Biochemist: The target is ribosome-binding factor A from unclassified Chloroflexota.

Its sequence is: MGYKRADRVNALLQRELGTLISEELRDPRIAFTTVTSVEITDDLRSARVYVSVLGDEDAATKTMAALEDAKPYLRHELGSRTDLRFVPELTFVPDRSAERAVRVSRLLREAREREER

The starting minibinder is: SRNERFRRGQVRMQFLYQEWRELKKRGDPAAEEVKEKLRQLAAEMMKKFPENAEQLKKFEAYLAQ

Here is the predicted structure of the unmutated complex.
């Protein structure tokens, strides 16, 4: 079974970056962080790395700063762990979808409660 | 795929975490029930995905605070 090249690289990067962030980075600024998805460009030169950080806004800000500082290390490790011809540039993007979904669910519940009066 | 199943589990853990935080901020006693569900899901994830145990252990330690 064949996979689209970009999809295969996205899955590879998500797995490898998830492992590197959880096991190799020891920066105390990094809260629990999940790589939720990766979107690489068609030319495989740039990848947006969506990360979800558990904690408040301060924890998220500190984690994102630590990930930015770690980019050279992460790119070096990706080069040694994968068969990619080019290690893409990484852009870390906060994924706040879980927070938004919980907030929406709460607002819908509150609106129903007002209507029941 | 196995990567997709792990990712879906992580997303569910994040939803439960955010729900727990919201309930805790309001002083809602349901927060304890959600925290227990989250702890149980984390334990199940460590069993199903032992290759990711270090990341999941960090999460459990975070919850214990």
């Amino acid at each position: 079974m064949g996979y689209k090249r970009a999809d295969r690289v996205n899955a590879l990067l998500q797995r490898e970056l998830g492992t590197l962030i959880s096991e190799e980075l020891r920066d105390p600024r990094i809260a629990f962080t999940t790589v939720t998805s990766v979107e690489i460009t068609d030319d495989l030169r740039s990848a947006r790395v969506y990360v979800s950080v558990l904690g408040d806004e301060d924890a998220a800000t500190k984690t994102m700063a630590a990930l930015e500082d770690a980019k050279p290390y992460l790119r070096h490790e990706l080069g040694s762990r994968t068969d990619l011809r080019f290690v893409p540039e990484l852009t870390f993007v906060p994924d706040r979808s879980a927070e938004r979904a919980v907030r929406v669910s709460r607002l819908l519940r509150e609106a129903r409660e007002r209507e029941e009066r | 795929s196995r990567n997709e199943r792990f990712r879906r589990g992580q997303v569910r853990m994040q939803f439960l975490y955010q729900e727990w935080r919201e309930l805790k901020k309001r002083g809602d006693p349901a927060a304890e029930e959600v925290k227990e569900k989250l702890r149980q899901l984390a334990a199940e994830m460590m069993k199903k995905f032992p290759e990711n145990a270090e990341q999941l252990k960090k999460f459990e330690a975070y919850l214990a605070q």

Every structure here, and every gain, loss or tie in binding, is computed rather than measured.

What's the binding outcome of N3E with Q10L?

Structural biologist: No meaningful predicted shift. The starting binder can't be placed reliably on the target, so there are no old contacts to compare. Here binder Leu10 grazes target Thr34, and Glu3, also on the binder's first helix, finds no lasting partner. The start remains the reference, the best design so far, on which new swaps are made.

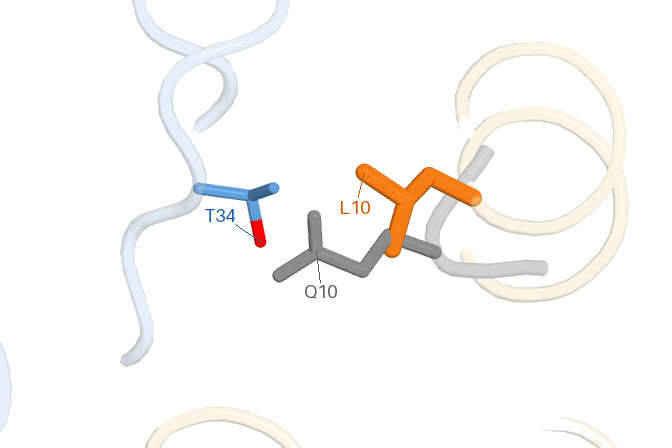
Q10L near target Thr34, with the old side chain gray, the new one orange and the target blue. These views use one predicted model apiece and draw its polar contacts as dashes; the text goes by what most predictions agree on, which may be fewer bonds.

Biochemist: Should I prioritize Q10V when choosing which binders to make?

Structural biologist: No particular reason; predicted binding is about unchanged. Binder Val10 rests against target Phe32 and Thr34, reasonable company for a nonpolar side chain, but that brings no clear advantage.

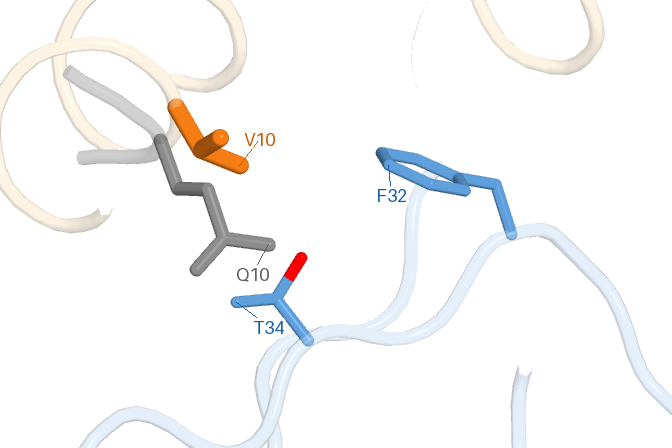
Q10V beside target Phe32 and Thr34.

Biochemist: Suppose R7F and Q14R were present. Would this become a poorer binder?

Structural biologist: No, it's predicted to be about as good as before. Binder Phe7 meets target Thr34, while binder Arg14 lies against target Thr36, Ser52, Leu54 and Ala98 and hydrogen-bonds to Ser97. Despite those contacts, neither swap is kept.

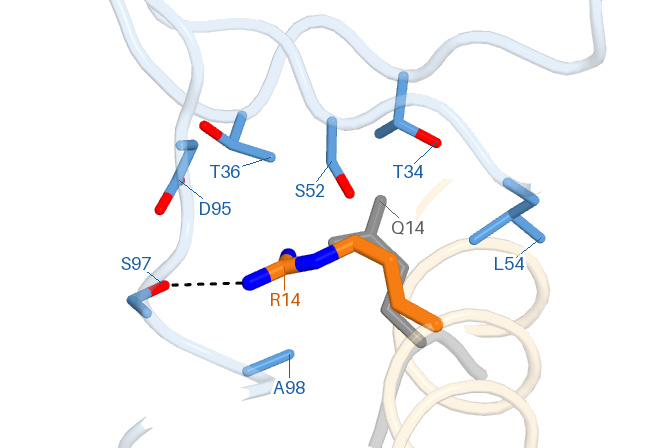
Q14R among target Thr36, Ser52, Leu54, Ser97 and Ala98.

Biochemist: What do Q18R and Y62G do to binding?

Structural biologist: They reduce it, in the prediction. The swaps sit on the binder's first and third helices, and with no dependable pose before or after, contacts can't explain the drop. Glycine can destabilize a helix, but either swap could be responsible.

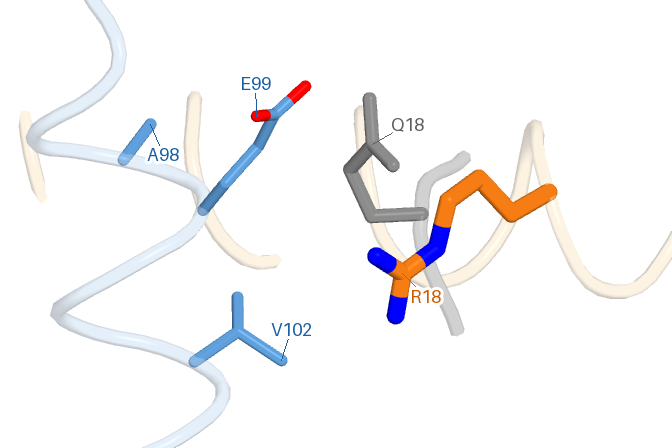
Q18R with target Ala98, Glu99 and Val102.

Biochemist: Does N3M with Q18T deserve priority?

Structural biologist: Not especially; expected binding stays level. With methionine and threonine at these first-helix positions, the binder still has no settled placement. The start remains the reference.

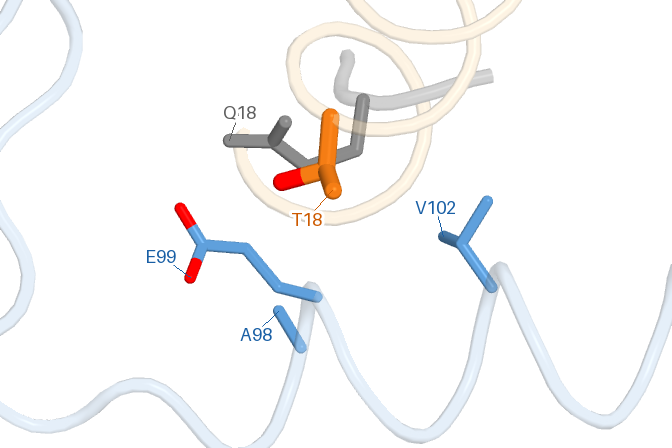
Q18T with target Ala98, Glu99 and Val102.

Biochemist: Suppose the binder carried N3F and Q18F. Would it bind less well?

Structural biologist: No, it's predicted to bind better, and it now takes a defined pose. Binder Phe3 leans on target Arg15, and binder Phe18 covers Ala98, Glu99 and Val102 on a target helix. Rings plausibly suit both the arginine's long side chain and that partly nonpolar patch, though I can't divide the credit. Both swaps enter the reference.

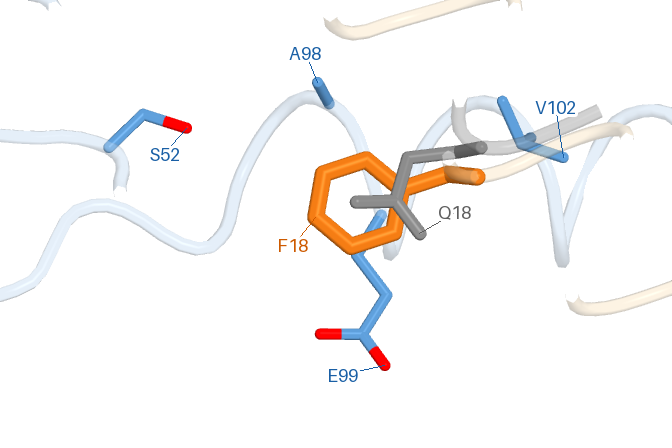
Q18F beside target Ser52, Ala98, Glu99 and Val102.

Biochemist: What's the outcome of F3H with E19G?

Structural biologist: No real change in modelled binding. Binder His3 lies against target Arg15 as phenylalanine does, so either ring seems to serve. Binder position 19 only skims target Val102, whether glutamate or glycine. The reference stands.

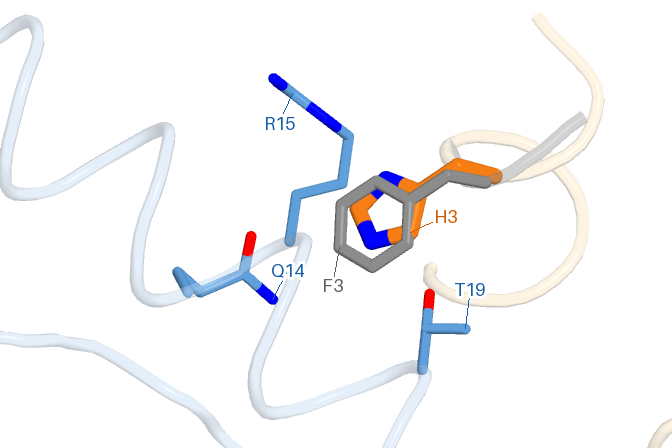
F3H near target Gln14, Arg15 and Thr19.

Biochemist: Should I prioritize F3I with E54K?

Structural biologist: No, deprioritize it; predicted binding falls. In the reference, binder Phe3 contacts target Arg15, and Glu54 on the binder's third helix forms a salt bridge with target Arg26. This design loses its reliable pose. Lysine facing arginine could be repulsive, but losing the ring may also matter.

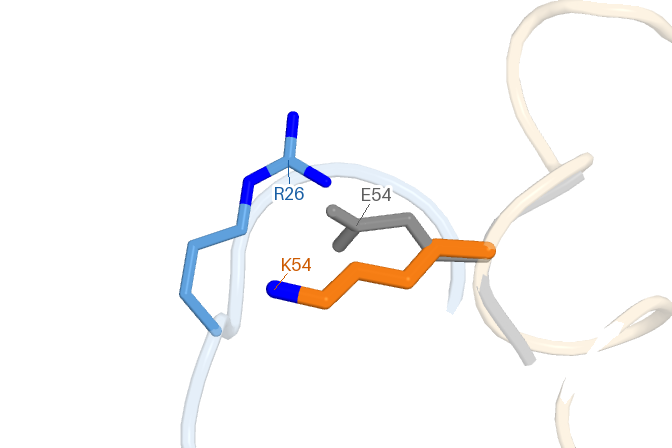
E54K near target Arg26, with the variant laid onto the reference's pose.

Biochemist: If F18Y were present, would the binder be poorer?

Structural biologist: No, about as good, by the prediction. Binder Tyr18 covers target Ala98, Glu99 and Val102 just as phenylalanine does. The ring appears to do the work, with little added by the hydroxyl, so Phe18 stays.

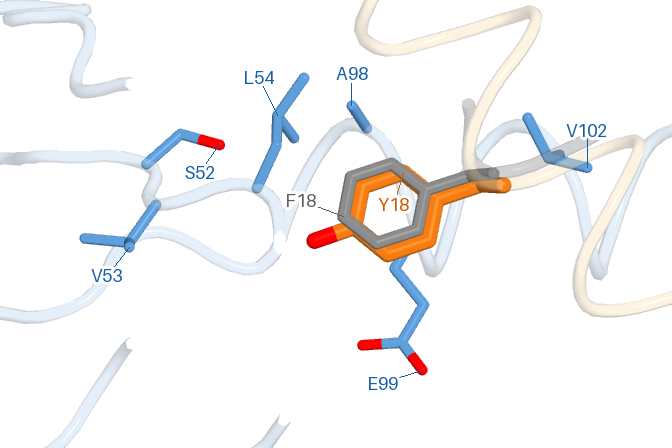
F18Y among target Leu54, Ala98, Glu99 and Val102.

Biochemist: How does binding respond to Y62A?

Structural biologist: With a predicted improvement. Binder Tyr62 rests on target Gly55, whereas alanine has no persistent contact, and its neighbors on the third helix rearrange. Binder Gln55 gains contact with target Ser22 and trades a hydrogen bond to the target backbone at Ile21 for one at Ala31. Binder Lys58 shifts its backbone partner from target Pro28 to Asp27, and binder Leu56 leaves target Phe32.

Removing bulk may let the helix seat better. Glycine also removes it, but favors helices less and appears only alongside Q18R. Ala62 joins the reference.

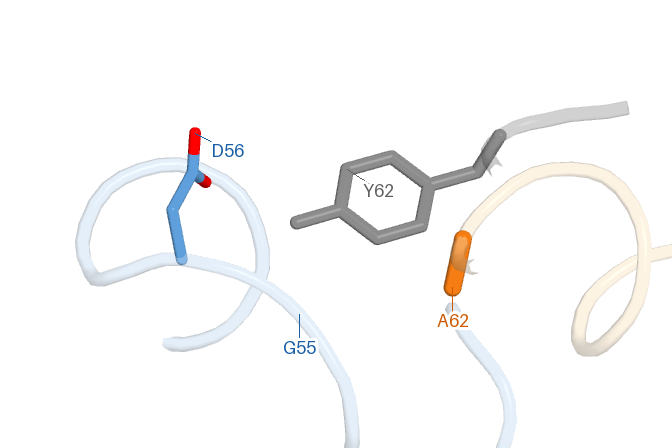
Y62A near target Gly55 and Asp56.

Biochemist: Is F59I one to prioritize?

Structural biologist: Yes; predicted binding rises sharply. Binder Phe59, on the third helix, touches target Phe32 and Leu54, while isoleucine keeps only Phe32. However, binder Leu56 and Lys58 now reach that same target ring, and binder Ala62 meets target Leu54. I infer that the smaller side chain lets the helix close against this target surface while keeping it hydrophobic. This becomes the reference.

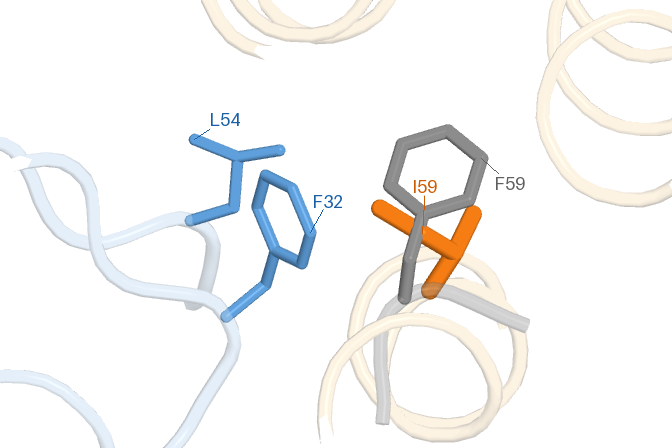
F59I beside target Phe32 and Leu54.

Biochemist: Suppose R26A were present. Would binding suffer?

Structural biologist: No, it's expected to hold about steady. Arg26 on the binder's first helix forms a salt bridge with target Glu110 but sits near the positive target Arg106. Alanine removes both attraction and repulsion, which may cancel, and only brushes Arg106. Binder Glu22 also picks up target Arg103. The reference keeps arginine.

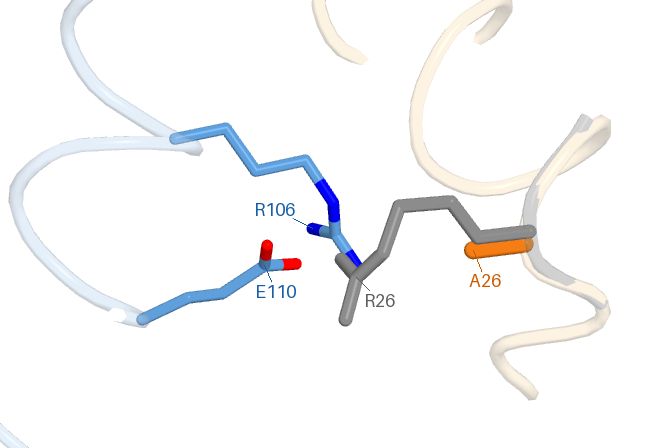
R26A near target Arg106 and Glu110.

Biochemist: What's the binding outcome of Q10R?

Structural biologist: A predicted reduction. Binder Gln10 nestles against target Phe32 and Thr34 and hydrogen-bonds to the backbone of Thr33. Arginine keeps all that and adds a hydrogen bond to Thr34, so the contacts don't explain the loss. Perhaps a longer, charged side chain is costly to bury here. Gln10 stays.

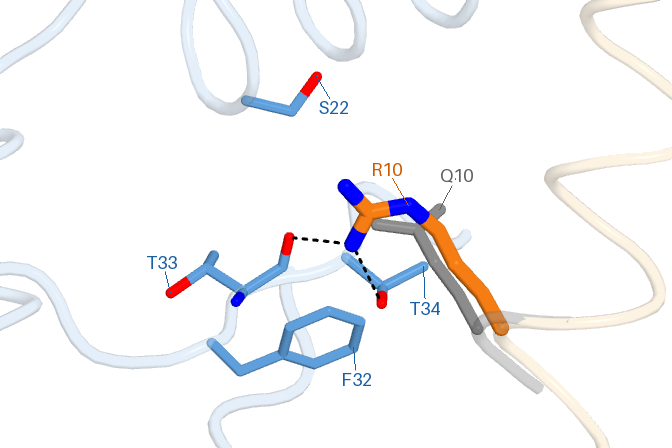
Q10R among target Ser22, Phe32, Thr33 and Thr34.

Biochemist: Should Y17A with Q55D be a priority?

Structural biologist: No; predicted binding falls steeply. On the binder's first helix, Ala17 still touches target Leu54 but lacks tyrosine's hydrogen bond to the Gly55 backbone. Binder Asp55 stays against target Ser22 and Phe32 and hydrogen-bonds to Ser22, but loses glutamine's bonds to the Ala31 and Thr33 backbone.

Other contacts shift too, with binder Lys58 leaving target Ile30 and binder Gln65 losing its bond to the backbone of target Asp56. Lost backbone bonding is a plausible cause, though neither swap can be blamed alone. Both are dropped.

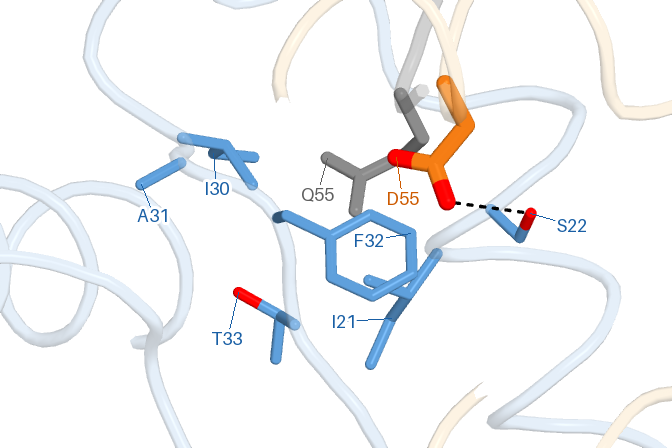
Q55D among target Ser22, Ala31, Phe32 and Thr33.

Biochemist: With F6Y and R7F, would this be a poorer binder?

Structural biologist: No, a better one, as modelled. Binder Arg7 only grazes target Gln14, whereas Phe7 lies across Thr34 and Thr36 on a target strand, whose methyl groups may suit a ring. Binder position 6 remains peripheral, brushing target Ser22 and now Phe32. The gain comes although binder Gln55 loses its bond to target Ala31 and binder Leu56 leaves target Phe32. Both first-helix swaps enter the reference, their shares unresolved.

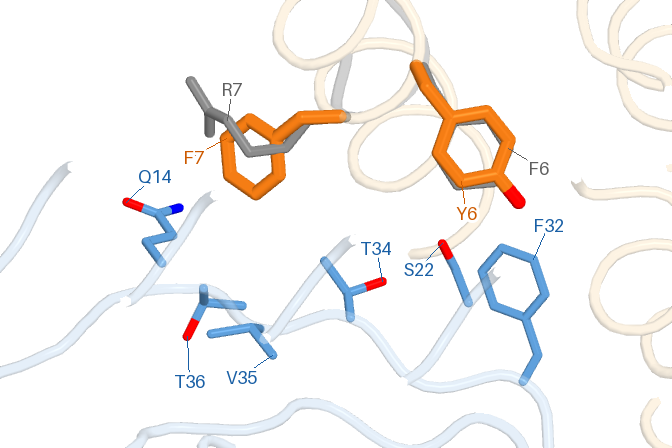
R7F and F6Y with target Gln14, Ser22, Phe32, Thr34 and Thr36.

Biochemist: What does E51N do to binding?

Structural biologist: Nothing appreciable in the prediction. Glu51, in a binder loop, touches the similarly charged target Glu23. Asparagine keeps the contact without the charge, binder Arg2 gains a salt bridge to that target glutamate, and binder Gln14 reaches target Ala98. Those changes look favorable, so they don't explain the tie. The reference stands.

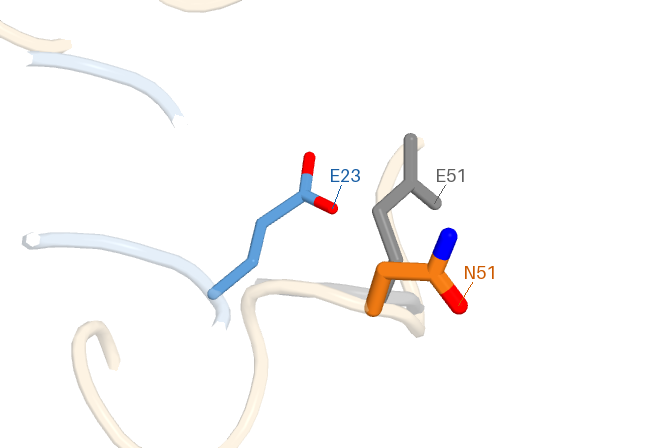
E51N beside target Glu23.

Biochemist: Should I prioritize F7S?

Structural biologist: No particular reason; computed binding is much the same. Serine gives up the ring's contact with target Thr34 and Thr36. Meanwhile binder Phe3 moves from target Gln14 to Gly18 and Thr19, and the binder's own Gln14 meets target Ala98, which may compensate. Phe7 stays, though it doesn't appear essential.

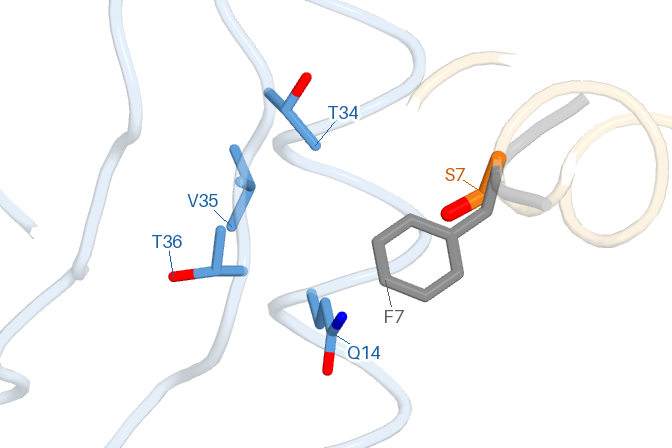
F7S near target Gln14, Thr34 and Thr36.

Biochemist: Suppose Q14V and F15I were present. Would binding weaken?

Structural biologist: No, it's predicted to stay about level. Binder Val14 keeps target Leu54 but loses glutamine's hydrogen bond and contact with Ser52. Binder Phe15 lies on target Ala98 and Val102, while isoleucine scarcely reaches Val102. Binder Glu54 also slips off target Arg26. These contacts seem dispensable here, but the reference is unchanged.

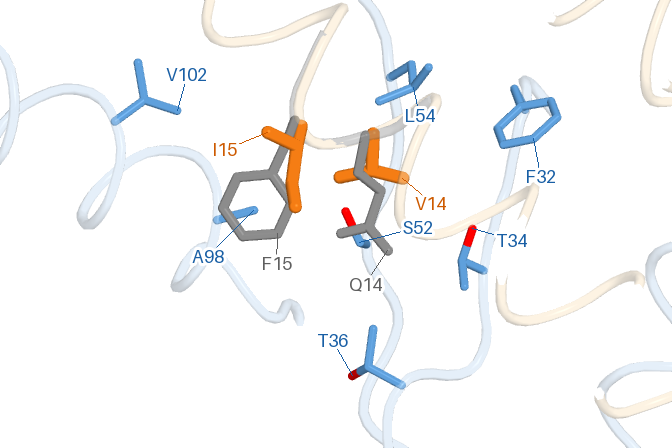
Q14V and F15I with target Ser52, Leu54, Ala98 and Val102.

Biochemist: What's the outcome of E51D with Q65M?

Structural biologist: No meaningful shift in predicted binding. Binder Asp51 still holds a negative charge against target Glu23. At the binder's tail, Met65 trades glutamine's hydrogen bond to the target Asp56 backbone for broader contact with Gly55, Asp56 and Ala59. Elsewhere, gains include a salt bridge from binder Arg2 to target Glu23, while binder Glu54 leaves target Arg26. The exchanges may balance, and neither swap is kept.

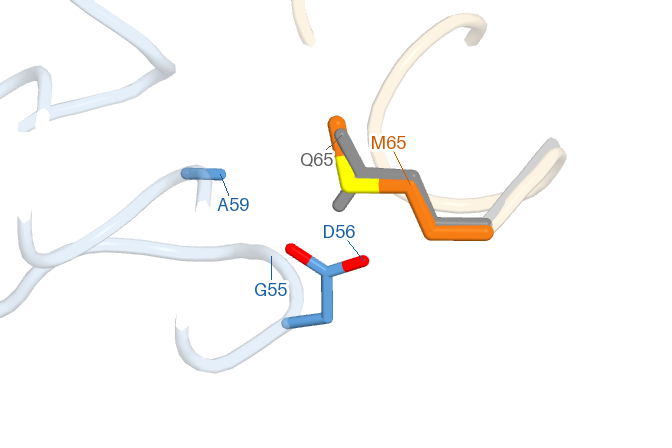
Q65M beside target Gly55, Asp56 and Ala59.

Biochemist: Which design ranks highest overall?

Structural biologist: The one carrying N3F, F6Y, R7F, Q18F, F59I and Y62A. It's predicted to bind far better than the start, with a confidently modelled interface.

Its sequence is: SRFERYFRGQVRMQFLYFEWRELKKRGDPAAEEVKEKLRQLAAEMMKKFPENAEQLKKIEAALAQ

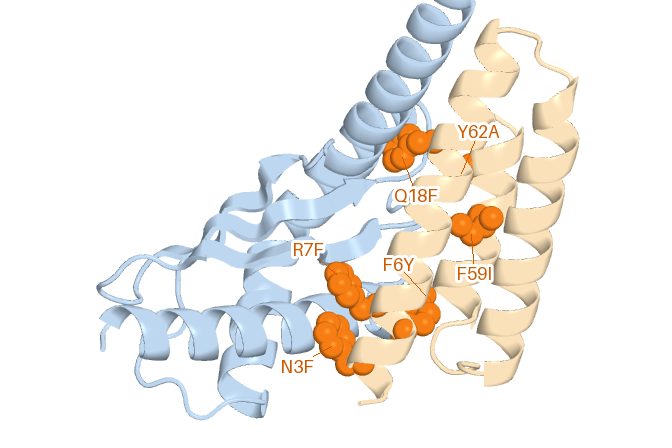
The final complex, with the target pale blue, the binder pale orange and side chains that differ from the start as orange spheres.

Biochemist: What does this target want from a binder?

Structural biologist: The predictions favor a close nonpolar fit around target Phe32 and Leu54. The clearest evidence comes from single swaps on the binder's third helix, where isoleucine at 59 and alanine at 62 each beat an aromatic ring. On the first helix, the favored designs have phenylalanine or tyrosine at 18, facing target Ala98 and Val102, and phenylalanine or histidine at 3, facing target Arg15, though the contributions of those two positions aren't separated.

They also keep hydrogen bonds to the target backbone, from binder Gln10 and Gln55 to target Thr33 and from binder Tyr17 to target Gly55. Binder positions 7, 14, 15, 19, 26, 51 and 65 tolerate the replacements tried.

The predictions argue against arginine at binder position 10 and, less certainly because the swaps come in pairs, against Q18R with Y62G, lysine at 54 opposite target Arg26, and shortening binder Tyr17 and Gln55.